# Editing a nanobody against a DksA/TraR zinc finger protein

The surface covered by this nanobody was largely helical, with leucine, alanine and methionine side chains lying among charged and polar ones, and a loop adjoining them. It belonged to a DksA/TraR C4-type zinc finger domain-containing protein from Burkholderiales.

Target sequence: MSATLHPDPGLLATGVVHVDELKARLLARARELMAQDAVLRERLASQQSVTTNTFVAGTEGACATEADDEVIALLRHEQDELRAVQDALTRLAEGTYGACLECDEPIGAMRLSVLPEAALCVGCQGMAEHRAGHQASR

Starting nanobody: QVQLVESGGGLVQPGGSLRLSCAASGFTFSRSIMNWYRQVPGQGLEWVTSILPAGITIYADSVKGRFTVSRDNPKSTVSLQMNSLKPEDTGVYYCMAWETDPSYPDHWGQGTQVTVSS

All structures and outcomes here came from computation rather than measurement. Residues are numbered sequentially along each chain, not by an antibody convention. Each mutant was made from, and compared with, the best design so far, called the reference.

## W98E

Per the model, W98E probably lowered affinity greatly. In the starting design, W98 of the binder's CDR3 loop lay against target Q79 and L82. The mutant could not be placed reliably on the target, so its contacts offered no explanation.

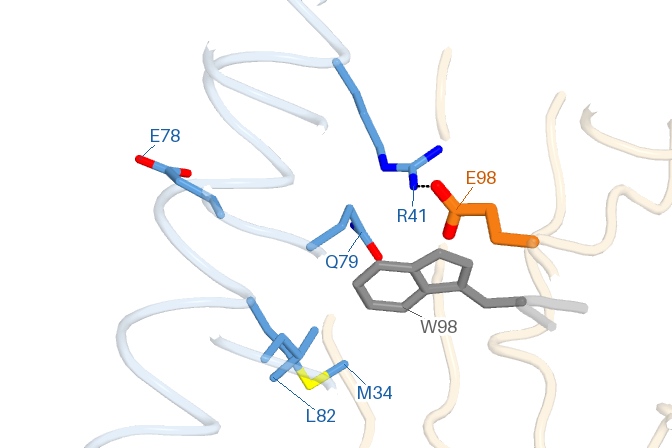
W98E near target M34, R41, E78, Q79 and L82, with the old side chain gray, the new one orange and target residues blue. In every panel, a dashed line is a polar contact in that particular model; the text follows the consensus of the predictions, so the two can differ.

## Y59F and P105R

Together, Y59F and P105R were predicted to weaken binding. Before and after, binder position 59 only grazed target R31, and position 105 had no lasting contact. Binder Y104 gained packing against target R83, while binder L45 lost its backbone hydrogen bond to target E42. Neither edit could be blamed alone.

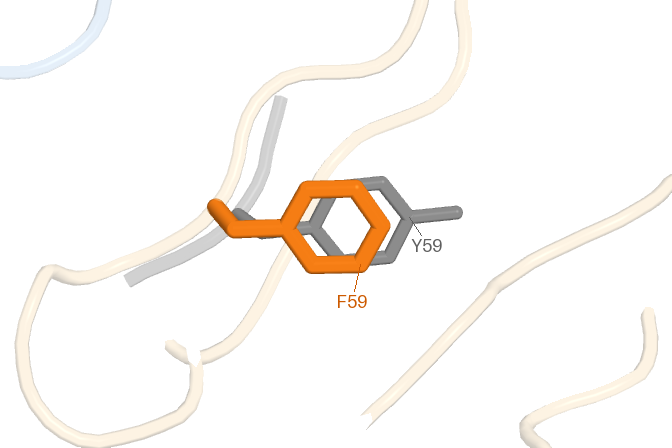
Y59F, with no target residue near enough to draw.

## W98S

The W98S mutant was expected to associate less readily than the reference. Serine kept none of tryptophan's packing against target Q79 and L82, probably because it was too short to reach them.

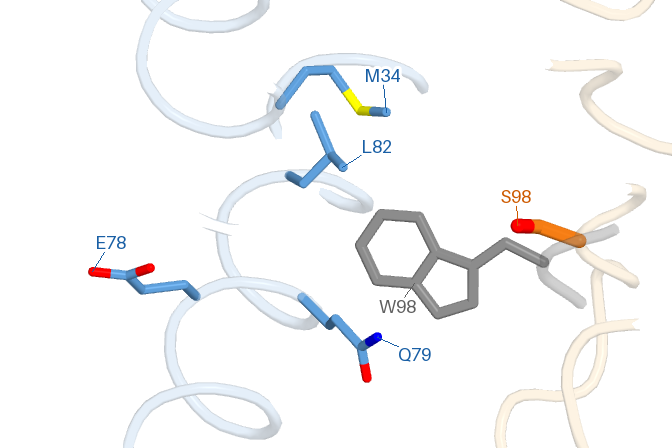
W98S beside target M34, E78, Q79 and L82.

## W98Y

The model suggested that W98Y lowered affinity. Tyrosine kept target L82 but exchanged Q79 for M34, which binder N35 also came to touch. An aromatic ring alone was apparently not enough to replace tryptophan in this setting.

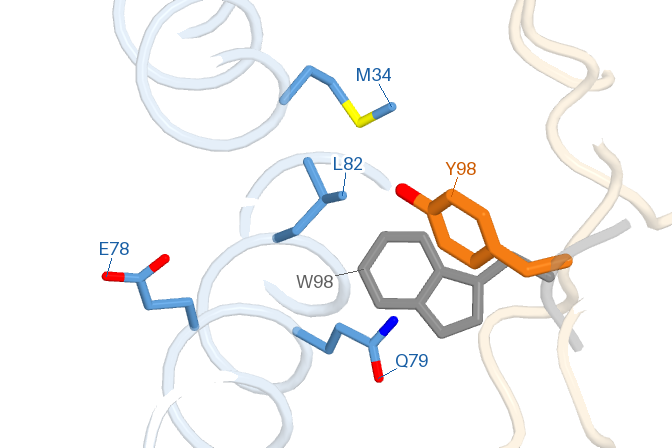
W98Y with target M34, E78, Q79 and L82.

## L52F

L52F, in CDR2, was predicted to strengthen binding and was carried forward. Leucine had touched target Q86 and L89, whereas phenylalanine kept only Q86. However, binder Y37 gained target M34, and binder I58 gained target L27 and A30. The larger ring may have helped the surrounding surface settle against these nonpolar residues.

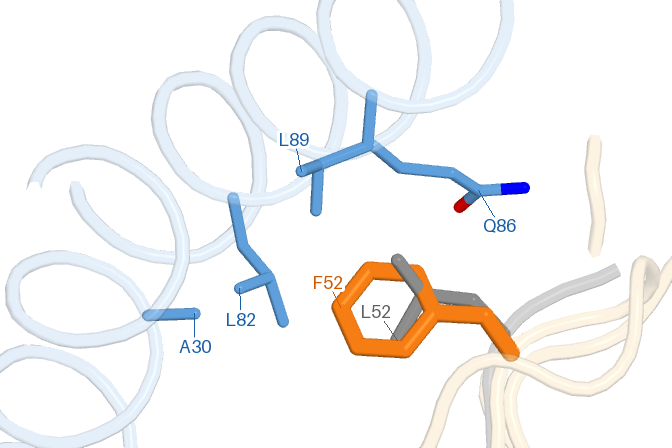
L52F among target A30, L82, Q86 and L89.

## P102Q

In the prediction, the P102Q mutant associated about as readily as the reference, and it was not kept. Proline had rested against target R83, which glutamine only brushed. New packing between binder Y104 and target R76 may have compensated.

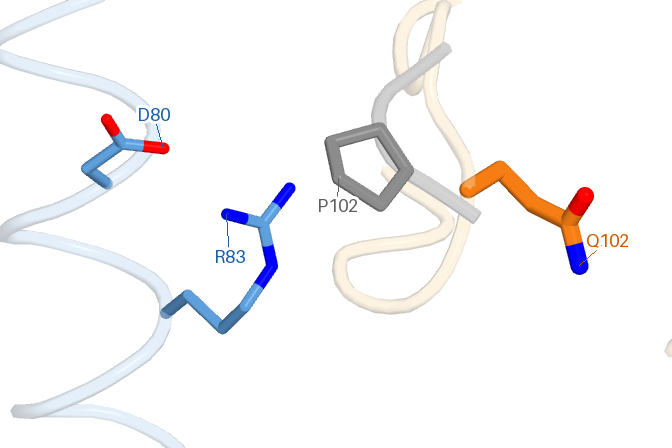
P102Q near target D80 and R83.

## P53I

According to the model, P53I probably raised affinity, and it joined L52F in the reference. Isoleucine retained proline's packing against target Q86 and added a backbone hydrogen bond to it. Replacing proline frees a backbone NH and loosens the chain's geometry, either of which could have allowed this bond. Binder F52 also reached target A30, and binder K64 no longer sat near the similarly charged target R31.

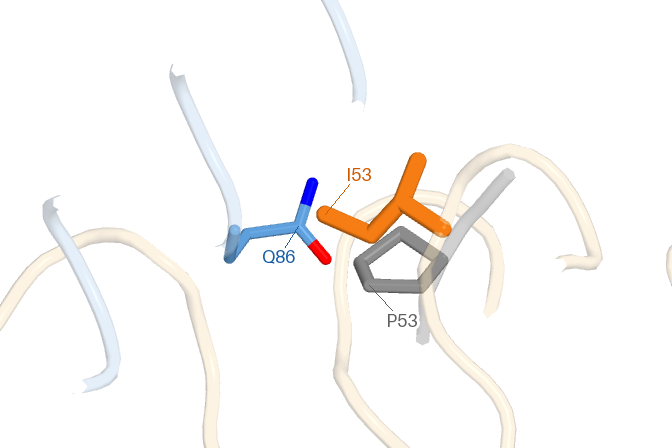
P53I beside target Q86.

## W98Y alongside F52 and I53

On this reference, W98Y was predicted to leave binding about unchanged, and tryptophan stayed. It now lay against target M34, D37, Q79 and L82. Tyrosine kept the M34, Q79 and L82 packing and hydrogen-bonded to target D37 and R41. Those bonds, absent from the earlier tyrosine mutant, may have offset the smaller ring.

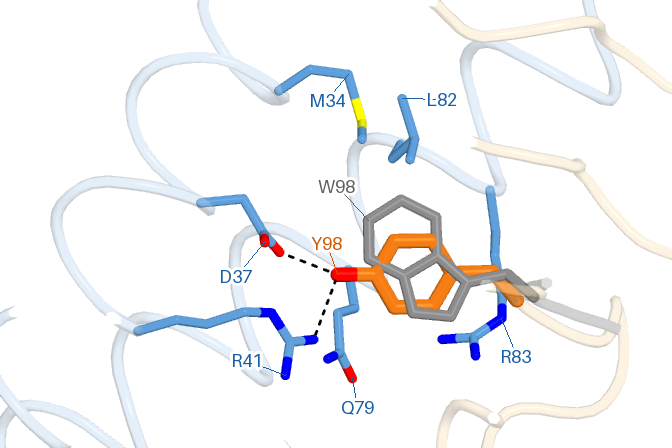
W98Y among target M34, D37, R41, Q79, L82 and R83.

## P102Q alongside F52 and I53

The P102Q mutant was again expected to associate about as readily as the reference, and proline stayed. Contact with target R83 became marginal, binder E99 lost its backbone hydrogen bond to that arginine, and binder N35 left target M34. The contacts did not explain why these losses were tolerated.

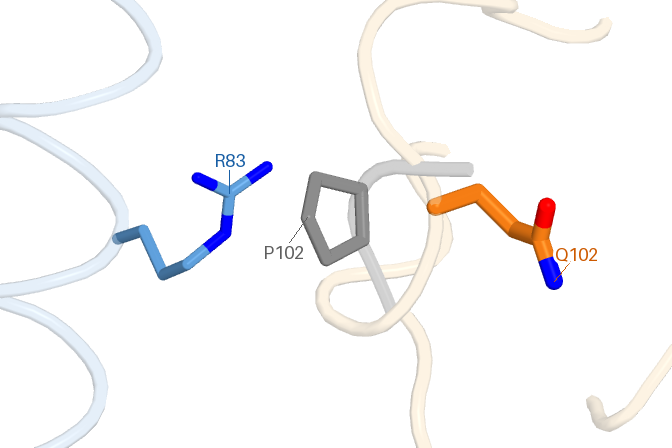
P102Q beside target R83.

## I56R

Per the model, I56R probably reduced affinity sharply. Isoleucine had nestled against target K23, L27 and L89. The mutant adopted a different pose, with arginine against target R83, hydrogen-bonded to Q86 and salt-bridged to D87. A charged group apparently suited the original, largely nonpolar site poorly.

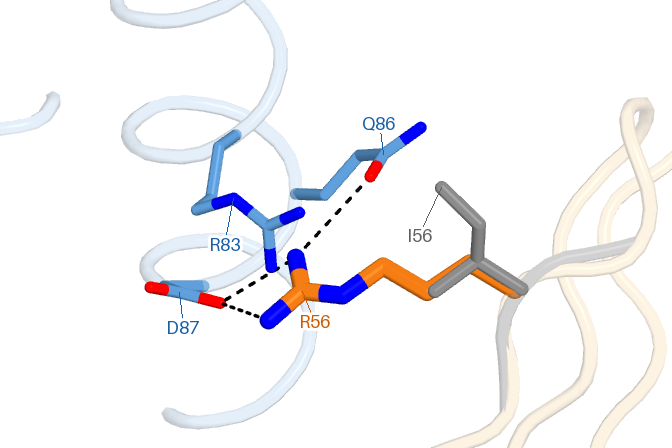
I56R with target R83, Q86 and D87, the old binder laid onto the new pose.

## F52V

F52V was predicted to weaken binding greatly. In the reference, phenylalanine spanned target A30, L82, Q86 and L89, but valine reached only Q86. The backbone hydrogen bond from binder I53 to target Q86 also disappeared, as did packing of binder I58 against target A30 and binder W98 against target D37. The ring seemed to support contacts beyond its own.

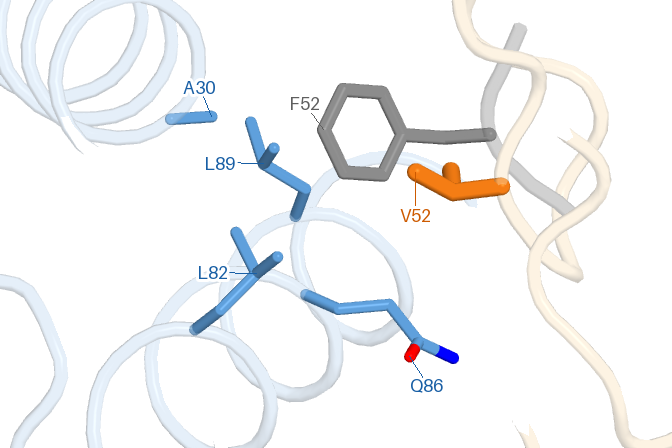
F52V among target A30, L82, Q86 and L89.

## F52G

The F52G mutant was modelled as associating far less readily than the reference. Glycine scarcely met target Q86, and the pose shifted. Binder I53 lost its hydrogen bond and binder I58 left target L27, consistent with the loop needing a bulky anchor.

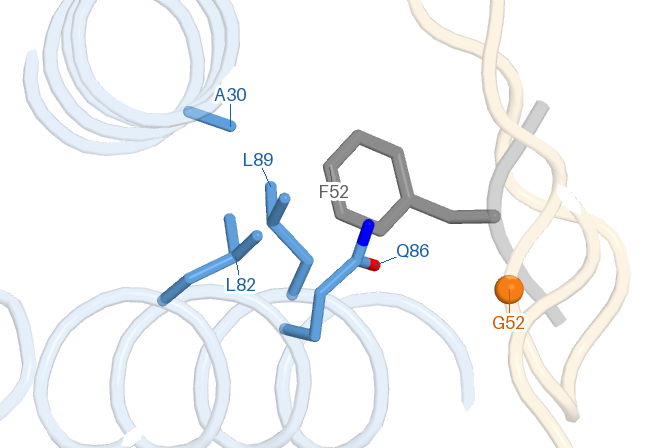
F52G with target A30, L82, Q86 and L89.

## S50T and W98R

By the model's estimate, S50T and W98R together raised affinity, and both entered the reference. Binder position 50 only skimmed target M34 as either residue. Arginine at 98 gave up target M34, kept Q79 and L82, added R83, and formed salt bridges with D37 and E78.

Arginine's long stem can pack while its tip pairs with acids. This may have outweighed its nearness to positive target R41 and R83, and the approach of binder D106 to target D37. Neither edit was tested alone, however, so the credit belonged to the pair.

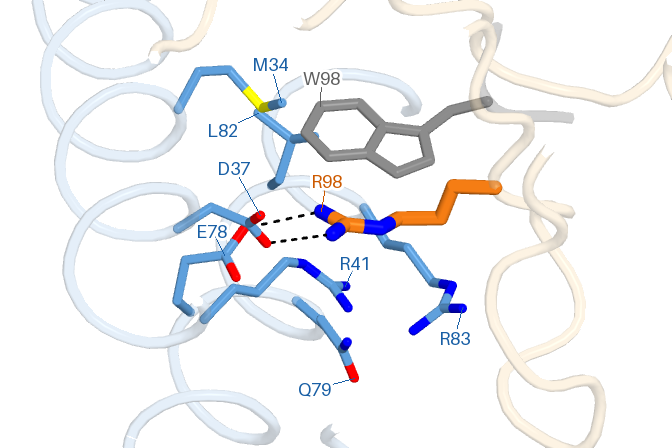
W98R among target M34, D37, R41, E78, Q79, L82 and R83.

## P102L

P102L was predicted to weaken binding. Leucine hardly touched target R83, where proline had packed, and that arginine also lost its packing with binder R98 and its hydrogen bond to the backbone of binder E99. Proline may have helped shape CDR3, although glutamine had been tolerated in earlier references.

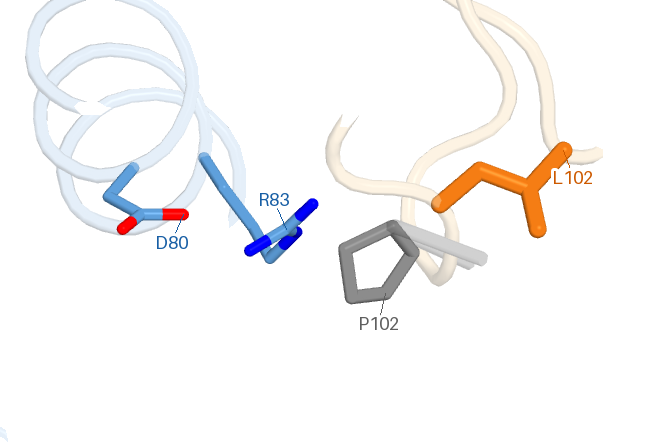
P102L near target D80 and R83.

## F52I

The F52I mutant was expected to associate far less readily than the reference. Of the ring's target partners, isoleucine kept only L89. Binder I53 exchanged target Q86 for T90, losing its hydrogen bond, and binder I56 left target L27. Hydrophobicity alone appeared insufficient at position 52.

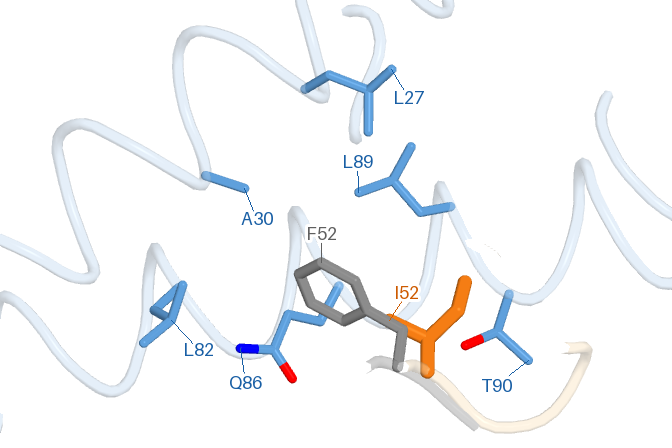
F52I with target L27, A30, L82, Q86, L89 and T90.

## Y104I

Per the model, Y104I probably made little difference to affinity, and it was not kept. Both side chains merely grazed target R83, so there was presumably little to lose or gain.

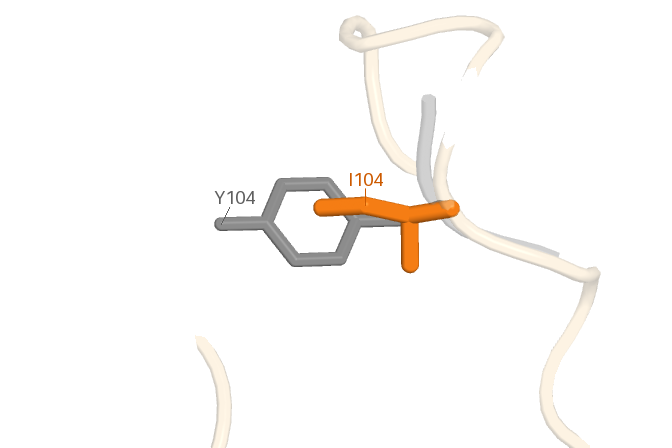
Y104I, with no target residue close enough to show.

## F52L

F52L, which restored the starting residue, was predicted to weaken binding greatly. Leucine held target Q86 and L89 but missed A30 and L82. Binder I56 and I58 both lost target L27, and binder R98 lost target L82. The later interface may have come to depend on the ring.

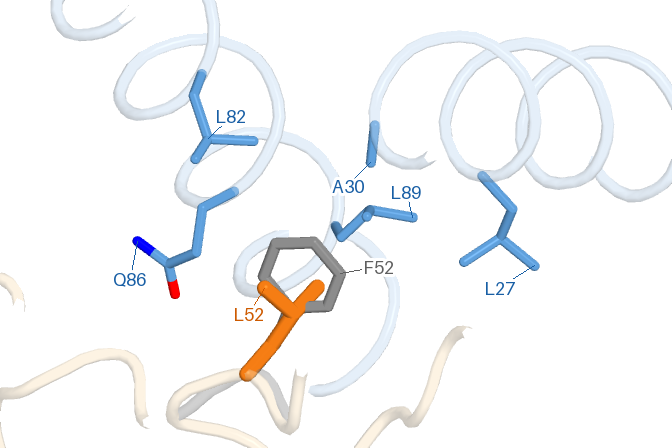
F52L among target L27, A30, L82, Q86 and L89.

## I33Y

The I33Y mutant, altered in CDR1, was computed to associate about as readily as the reference and was not kept. Either residue lay against target Q86. Binder N35 regained target M34, while binder F52 and R98 lost target L82, and R98 lost its salt bridge to target E78. Those contacts seemed dispensable here.

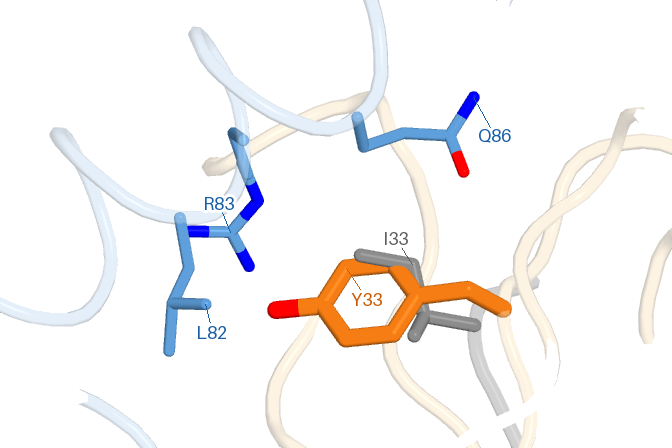
I33Y beside target L82, R83 and Q86.

## The design with S50T, L52F, P53I and W98R

The best design overall carried S50T, L52F, P53I and W98R. It was predicted to bind far better than the starting nanobody, with a confidently modelled interface.

Final sequence: QVQLVESGGGLVQPGGSLRLSCAASGFTFSRSIMNWYRQVPGQGLEWVTTIFIAGITIYADSVKGRFTVSRDNPKSTVSLQMNSLKPEDTGVYYCMARETDPSYPDHWGQGTQVTVSS

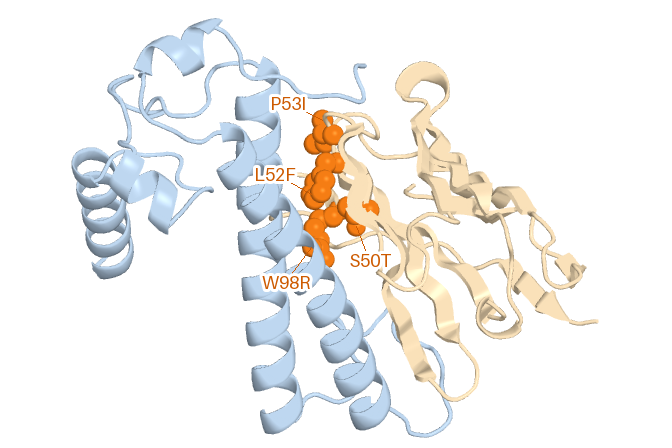
The whole final complex, with the target pale blue, the binder pale orange and side chains that differ from the start as orange spheres.

## What the predictions favored

The predictions favored a nonpolar CDR2 against target L27, A30, Q86 and L89. Position 52 did best with phenylalanine, while leucine, isoleucine, valine and glycine all fell far short. Isoleucine suited position 53, where the backbone bonded to target Q86, and position 56, where arginine was very costly.

In CDR3, they favored a long or bulky residue at 98 that reached target Q79 and L82, with arginine facing target D37 and E78 doing best when accompanied by binder T50. Serine and especially glutamate were disfavored at 98, as were leucine at 102 and the Y59F and P105R pair. Positions 33 and 104 tolerated the edits tried.

Binder Y37, L45, W47, Y94, D106 and W108 completed the interface, covering target residues from R31 to E42 and the loop at F55 and V56. They were never edited, so their side chain preferences remained untested.